The target is a DUF6932 family protein from Marinomonas, possibly a single domain of it: MSQKETFEPLYNGGFHVKTLGQIKSELVDAFPLSQTRLILFNKFSLFLDHLINKLHVKPDTIWIDGSYTTVKENPADIDILVVFDKDSANAMSQNNQKDLKQLIANKGFSSLYSCDVYWVSKGDQEMMSYWRGWYGFDRKDNAKGIIKLTMEEPV

The starting nanobody, numbered sequentially along the chain, is: QVQLVESGGGLVQPGGSLRLSCAASGFTLSDYNMGWFRQDPGKEREFVAALRWVPPGTAYADSVKGRFTISRDNAKNTLYLQMNNPKPEDTAVYYCARAVGLFGYRSPSDYDYWGQGTQVTVSS

Computed backbone of the complex, before any changes:
């Protein structure tokens, strides 16, 4: 076993659709002694605002994984996969696309929001399968759950 | 005024190497996804390799992975395709192209500017 610790996942294998409120309740409020989880959640909310409302990147879906979705008391960051539709994303203004390129080139999402952000086109089945495998299993090949963020409000 | 000019094509022996160049003018090459495609007569253009921003990095067709390398020189505003260990099936006209936006890189429809092409022939 490597010196890196593996923490038990919070969710069984497969996708788990969650709202921001559910993520806060289950990953923040459930860890009242955590020194990082609330800070990371607030930064994640600012990341979403920047991505969606300032840059107008309209993701198809966002997957959340990494130690934030485990029993680890104090994760350091949030691992995020942005699933995009390339035609919708290319409709962004030239200025917003240049701003996004600059953020990617300078690792700005990590430095500003402690978010490790990865990207995949929803039409790229090979890369979607790769990320499902990478996020959906731990280093011992045990299944672990992936959070899919939904912005839809409950009925 | 956007121009892409490929060079460096020619005859190469199997197991040899060849480097293609694509000189870009009228735009900054590093601001765009850039790609290499190839085409046999009567067939559609086939993806070979790309430098992309979303996701950042390189992408390759399975048929060329481990043998071809895409790169760029920002000071010269030039894109490259290093072709190592070429095979007869790599014989084609090779095109460099500039993408429409930062998203998408594998399809010819992702690209709005193309060079004139350079012929690569791998002897059998």
């Amino acid at each position: 076993m490597s010196q890196k610790e593996t923490f038990e996942p919070l969710y069984n294998g497969g996708f788990h659709v969650k709202t921001l409120g559910q993520i806060k309740s289950e990953l923040v409020d459930a860890f009242p002694l955590s020194q990082t989880r609330l800070i990371l959640f607030n930064k994640f909310s600012l990341f979403l605002d920047h991505l969606i409302n300032k840059l107008h990147v309209k993701p198809d879906t966002i997957w959340i994984d990494g130690s934030y979705t485990t029993v680890k008391e104090n994760p350091a960051d949030i691992d995020i996969l942005v699933v995009f539709d390339k035609d919708s994303a290319n409709a962004m203004s030239q200025n917003n696309q240049k701003d996004l390129k600059q953020l990617i080139a300078n690792k700005g999402f990590s430095s500003l929001y402690s978010c490790d952000v990865y990207w995949v086109s929803k039409g790229d089945q090979e890369m979607m399968s790769y990320w499902r495998g990478w996020y959906g299993f731990d280093r011992k090949d045990n299944a672990k759950g992936i959070i899919k963020l939904t912005m839809e409000e409950p009925v | 005024q956007v121009q892409l000019v490929e060079s460096g094509g020619g005859l190469v022996q199997p197991g040899g190497s060849l480097r293609l160049s694509c000189a870009a003018s009228g735009f900054t090459l590093s601001d765009y996804n850039m790609g290499w495609f190839r085409q046999d007569p009567g067939k559609e253009r086939e993806f070979v390799a790309a430098l992309r921003w979303v996701p950042p990095g390189t992408a390759y067709a399975d048929s060329v992975k481990g043998r071809f390398t895409i790169s760029r020189d920002n000071a010269k505003n030039t894109l490259y395709l290093q072709m190592n260990n070429p095979k007869p099936e790599d014989t084609a006209v090779y095109y460099c192209a500039r993408a429409v936006g930062l998203f998408g890189y594998r399809s010819p429809s992702d690209y709005d500017y193309w060079g004139q092409g350079t012929q690569v022939t791998v002897s059998s």

All structures and binding effects here come from computation rather than measurement.

Is predicted binding tighter or looser after changing the nanobody's valine 54 to isoleucine, leucine 102 to asparagine, phenylalanine 103 to tyrosine and aspartate 110 to tyrosine? Much looser, by prediction, so the starting design remains the current lead. Its Val54 (CDR2) rests on the target's Phe84 and Trp119. In CDR3, Leu102 lies against target Gln97 and Lys101, Phe103 fills a largely nonpolar patch around Phe84, Met92 and Leu100, and Asp110 pairs with Lys86. Added polarity and lost charge could both hurt, but the variant has no reliable pose.

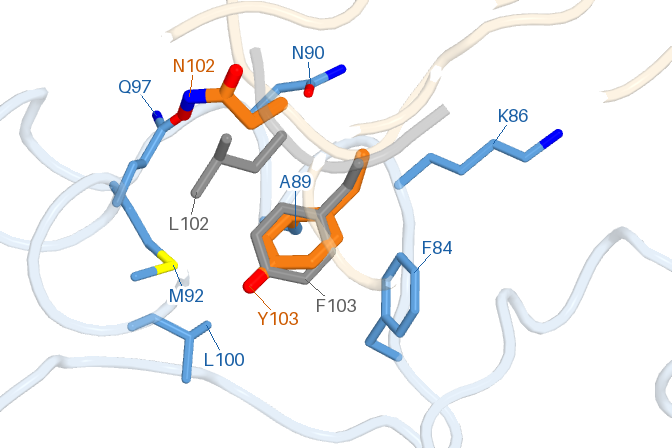
Phenylalanine 103 to tyrosine and leucine 102 to asparagine near target Phe84, Gln97 and Leu100, with old side chains gray, new ones orange and target residues blue. These views use one predicted model apiece and draw its polar contacts as dashes; the text counts only contacts that most of the models share.

How does binding respond to valine 54, leucine 102 and arginine 106 each going to phenylalanine, with aspartate 110 to tyrosine? It is predicted to be badly impaired. Arg106 has no lasting target contact to lose, but rings may crowd positions 54 and 102, and tyrosine cannot keep the salt bridge to target Lys86. No dependable complex emerges.

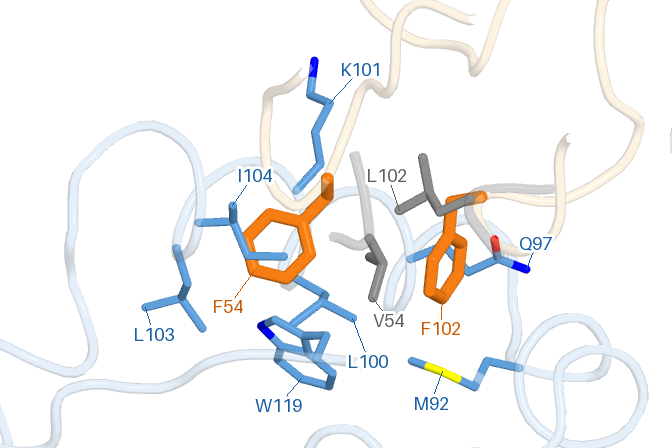
Leucine 102 and valine 54 to phenylalanine, overlaid on the earlier pose near target Gln97, Lys101 and Trp119.

Which is predicted to bind more tightly, the tryptophan 53 to glutamine variant or the current lead? The lead, by a wide computed margin. Its Trp53, in CDR2, covers Lys101 and Ala105 on a target helix. Glutamine probably cannot replace that broad nonpolar face, and the pose becomes uncertain.

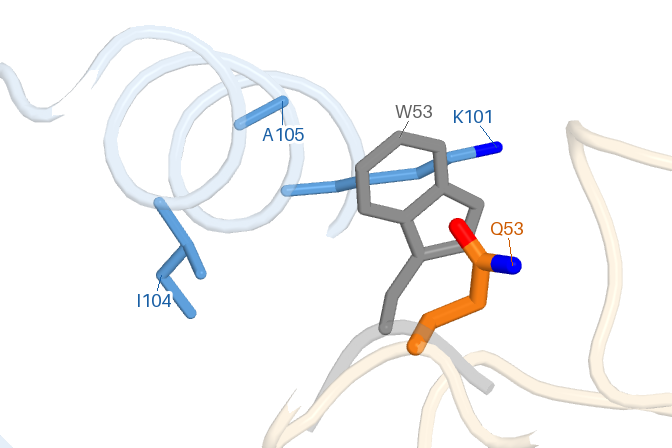
Tryptophan 53 to glutamine beside target Lys101, Ile104 and Ala105.

Is a design with leucine 102 to aspartate, phenylalanine 103 to tyrosine, glycine 104 to serine and tyrosine 105 to phenylalanine worth pursuing? No, it is expected to bind far worse. Gly104 and Tyr105 only graze target Lys86 and Asp124, respectively. Charge and a hydroxyl at the well-packed positions 102 and 103 are likelier culprits, though no change is isolated and no pose is trustworthy.

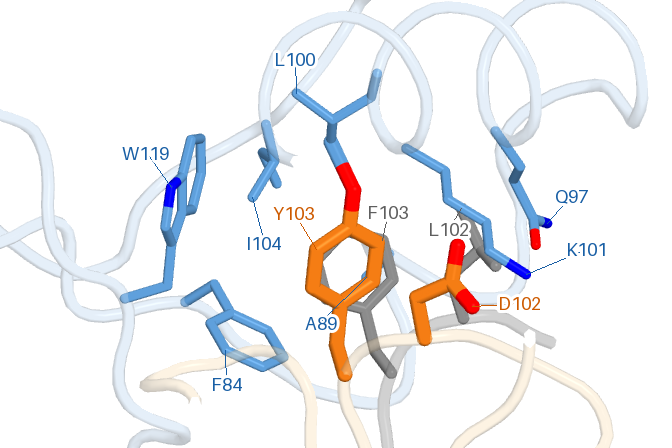
Phenylalanine 103 to tyrosine and leucine 102 to aspartate near target Phe84, Leu100 and Lys101.

Does computed binding tighten or loosen with aspartate 31 to tyrosine, proline 56 to serine, leucine 102 to phenylalanine and glycine 104 to alanine? It loosens sharply in the model, with no settled pose. Asp31, in CDR1, forms a salt bridge with target Lys101, and Pro56 leans on target Ile104. Losing that charge, relaxing CDR2 or crowding CDR3 could each contribute.

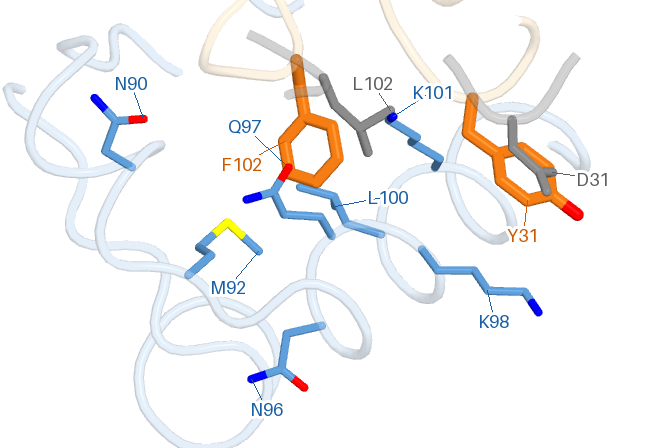
Leucine 102 to phenylalanine and aspartate 31 to tyrosine near target Gln97, Lys98 and Lys101.

What happens to binding with serine 30 to methionine, aspartate 31 to glutamate, glycine 101 to asparagine and leucine 102 to isoleucine? Predicted binding improves, and this design becomes the current lead. Where Gly101 only brushed the target, Asn101 nestles against Asn90 and Gln97 and hydrogen-bonds to Gln94 and Gln97, amide meeting amide. Ile102 adds packing on target Leu100, keeping the backbone hydrogen bond to Gln97 but not to Asn90. Glu31 trades the salt bridge with target Lys101 for a backbone hydrogen bond, while Met30 makes no lasting contact. Nearby, Trp53 reaches target Ile104 and Phe103 leaves target Lys86. The changes share the credit and all carry forward.

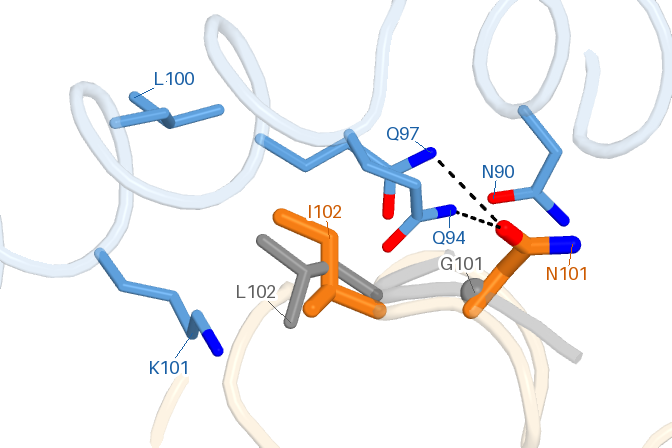
Leucine 102 to isoleucine and glycine 101 to asparagine among target Asn90, Gln94, Gln97 and Leu100.

Is the isoleucine 102 to phenylalanine variant or the current lead expected to hold the target more tightly? The lead is predicted to, by far. Ile102 fits against target Gln97, Leu100 and Lys101, whereas phenylalanine yields no reliable pose. Both are hydrophobic, so the ring's size or shape is the likely problem.

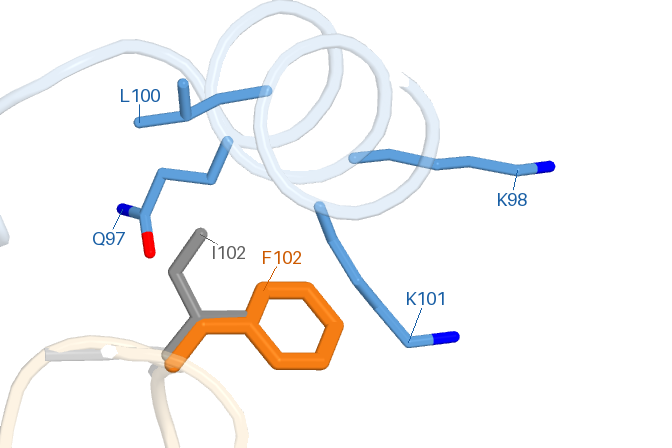
Isoleucine 102 to phenylalanine beside target Gln97, Leu100 and Lys101.

Is phenylalanine 103 to leucine worth keeping? No, computed binding is far worse. The lead's ring touches target Phe84, Ala89, Asn90, Met92, Leu100 and Trp119. Leucine may fit this patch poorly, but without a credible pose the cause stays open.

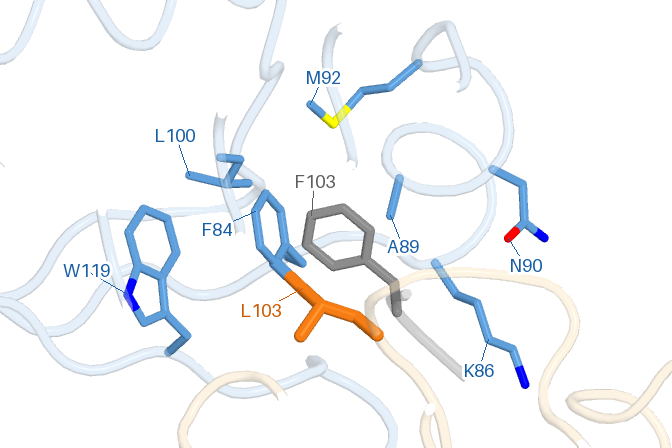
Phenylalanine 103 to leucine among target Phe84, Met92, Leu100 and Trp119.

Tighter or looser predicted binding after asparagine 101 to arginine? Far looser in the model, and the pose is unresolved. A long, charged side chain probably cannot reproduce asparagine's close hydrogen bonding with target Gln94 and Gln97.

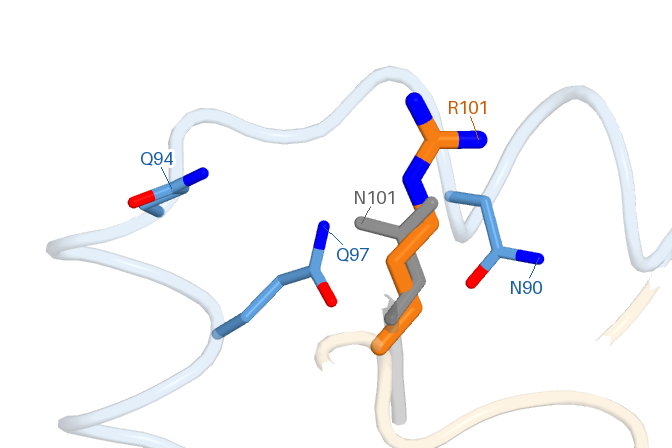
Asparagine 101 to arginine near target Asn90, Gln94 and Gln97.

How does binding fare with glutamate 31 to threonine, tryptophan 53 to methionine, asparagine 101 to leucine and isoleucine 102 to threonine? It is expected to suffer greatly. The design gives up the ring over target Lys101, Ile104 and Ala105, the amide facing Gln94 and Gln97, and some nonpolar surface beside Leu100. With no convincing complex, these losses cannot be separated.

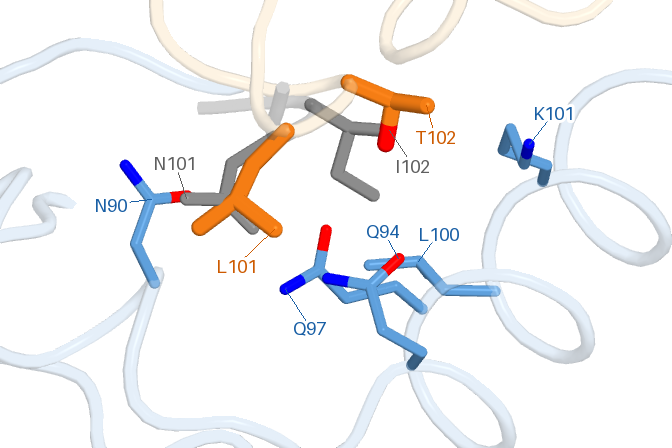
Asparagine 101 to leucine and isoleucine 102 to threonine, overlaid on the earlier pose near target Gln94, Gln97 and Leu100.

Between the asparagine 101 to serine variant and the current lead, which is expected to bind more tightly? The lead again, with a large predicted advantage. Ser101 hydrogen-bonds to target Asn90 but seems too short for Gln94 and Gln97. Its neighbour Phe103 gains contact with target Gln97 while losing Trp119 and Asn90, backbone hydrogen bond included, so the disturbance appears to spread along the loop.

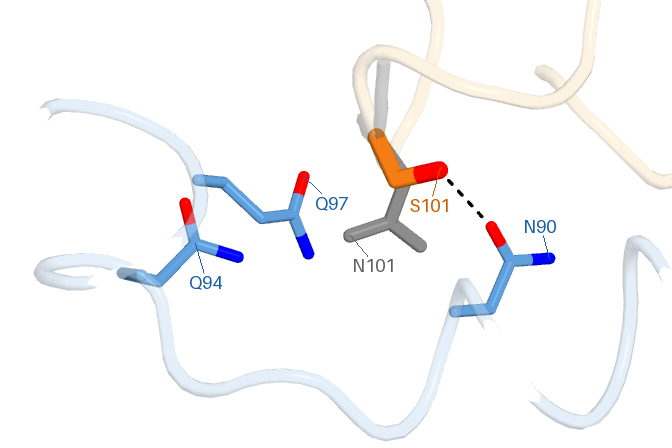
Asparagine 101 to serine near target Asn90, Gln94 and Gln97.

Does aspartate 110 to tyrosine merit pursuing on its own? No, it is modelled as binding far worse, without a dependable pose. Neutral, bulky tyrosine removes the salt bridge to target Lys86, suggesting that this charge pair helps anchor CDR3.

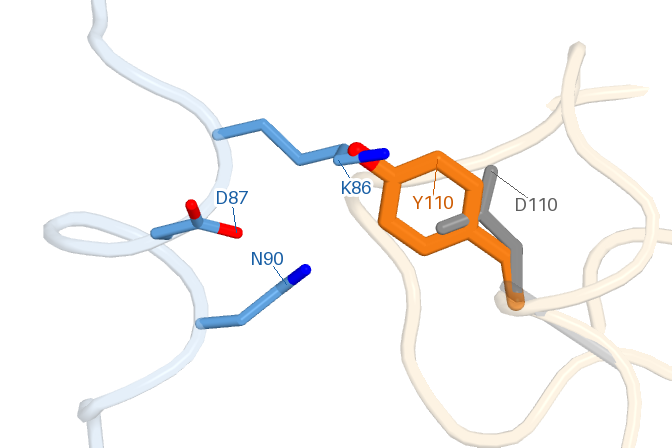
Aspartate 110 to tyrosine, overlaid on the earlier pose near target Lys86, Asp87 and Asn90.

Is modelled binding tighter or looser with asparagine 101 to glutamine? Much looser, as computed. Gln101 still touches target Asn90 and hydrogen-bonds to Gln97, but loses the bond to Gln94 and the packing on Gln97; Phe103 also leaves target Trp119. One extra methylene apparently misplaces the amide.

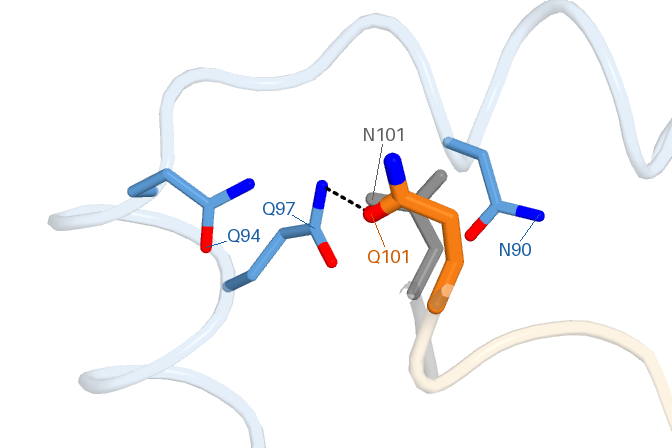
Asparagine 101 to glutamine near target Asn90, Gln94 and Gln97.

What does phenylalanine 103 to valine do to binding? It improves predicted binding, making this design the current lead. Val103 abandons the ring's nonpolar patch and rests on target Lys86, keeping the backbone hydrogen bond to Asn90. Tyr105 now hydrogen-bonds to target Asp124, Val54 moves from target Trp119 to Val120 and Ser121, and Pro55 leaves target Phe84 and Trp119. Compact valine may permit a reseating that leucine does not, though the contacts cannot establish why.

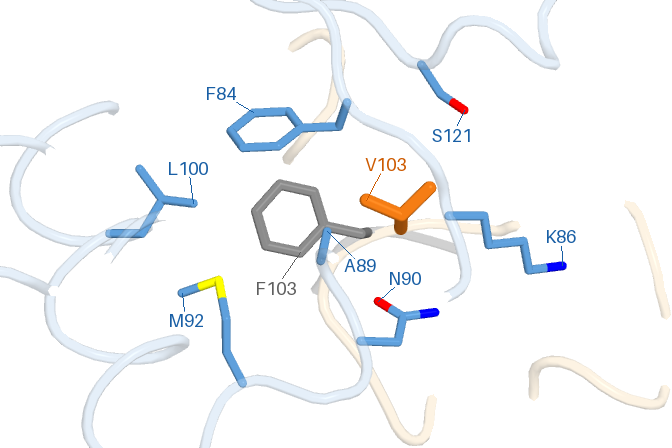
Phenylalanine 103 to valine near target Phe84, Lys86, Asn90 and Leu100.

Which is computed to bind more tightly, the current lead or a design with tryptophan 53 to tyrosine, valine 54 to leucine, valine 103 to tryptophan and tyrosine 105 to histidine? The lead is heavily favored by the prediction, and the variant's placement is uncertain. Tyrosine offers the target helix a smaller ring, leucine and tryptophan add bulk by target Phe84 and Lys86, and histidine may fall short of target Asp124. Any could matter.

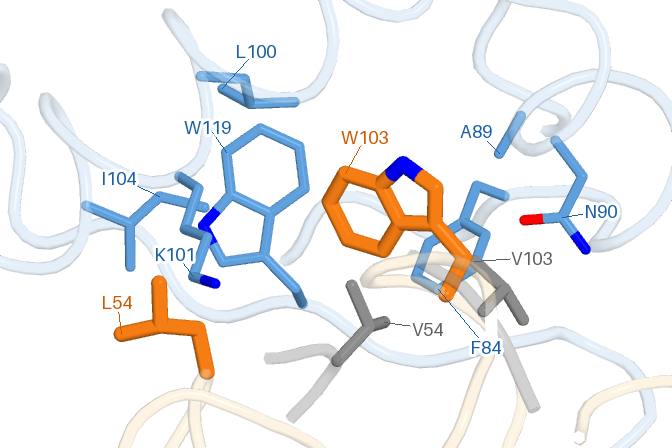
Valine 103 to tryptophan and valine 54 to leucine near target Phe84, Leu100 and Trp119.

Is it worth combining glutamate 31 to aspartate, valine 54 to asparagine, asparagine 101 to glycine and isoleucine 102 to leucine? No, predicted binding is far worse, with no reliable pose. Positions 31, 101 and 102 revert to their starting residues, forfeiting the amide's bonds to target Gln94 and Gln97, while Asn54 brings polarity to a spot that faces target Phe84 and Val120.

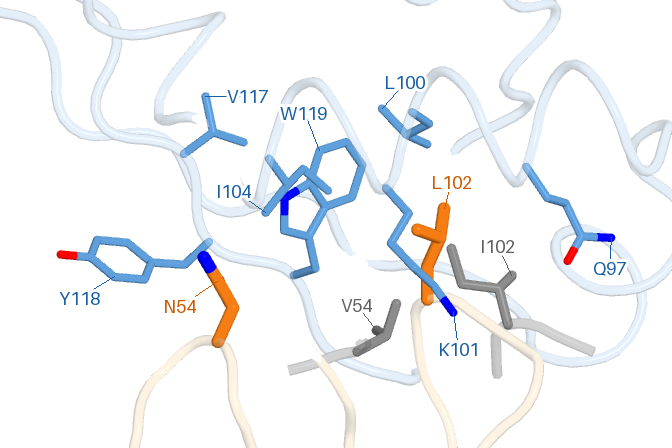
Isoleucine 102 to leucine and valine 54 to asparagine near target Gln97, Leu100 and Trp119.

Tighter or looser predicted binding after glutamate 31 to aspartate, valine 54 to phenylalanine, asparagine 101 to glycine and isoleucine 102 to phenylalanine? Far looser in the model, again without a settled complex. The amide facing target Gln94 and Gln97 is gone, and rings may crowd target Phe84 and Leu100. Phe102 has already fared badly alone.

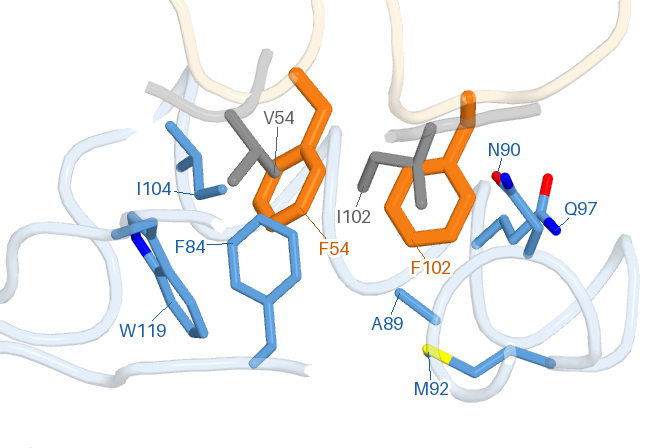
Isoleucine 102 and valine 54 to phenylalanine near target Phe84, Gln97 and Trp119.

The best design overall carries Met30, Glu31, Asn101, Ile102 and Val103, has a confidently modelled interface and is predicted to bind far better than the start: QVQLVESGGGLVQPGGSLRLSCAASGFTLMEYNMGWFRQDPGKEREFVAALRWVPPGTAYADSVKGRFTISRDNAKNTLYLQMNNPKPEDTAVYYCARAVNIVGYRSPSDYDYWGQGTQVTVSS

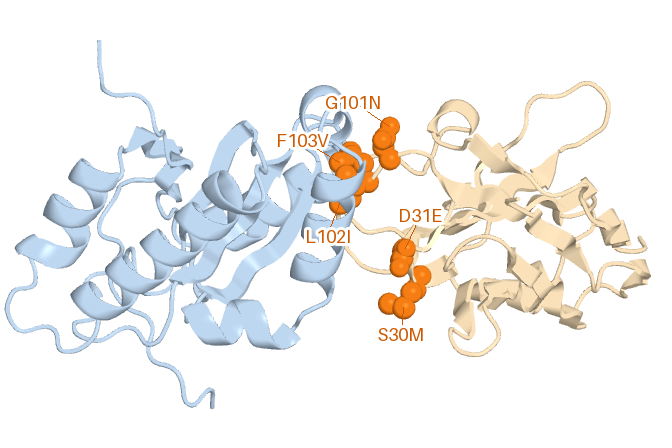
The final complex, with the target pale blue, the nanobody pale orange and the changed side chains as orange spheres.

The predictions favor a closely fitted CDR3: asparagine at 101 for the target's Asn90, Gln94 and Gln97, a branched aliphatic residue such as isoleucine at 102 against Leu100 and Lys101, and compact valine at 103 by Lys86. They also favor Asp110's negative charge opposite target Lys86 and Trp53's broad ring over target Lys101, Ile104 and Ala105.

Less directly tested support comes from Glu31 at target Lys101, Tyr105 at Asp124, framework Lys65 at Glu126, and the small nonpolar Val54, Pro55 and Pro56 along the target's Phe84, Ile104, Trp119, Val120 and Met127. The predictions argue against serine, glutamine or arginine at nanobody position 101, phenylalanine at 102, leucine at 103, glutamine at 53 and tyrosine at 110. On this surface, precise length and shape seem to count for more than added bulk.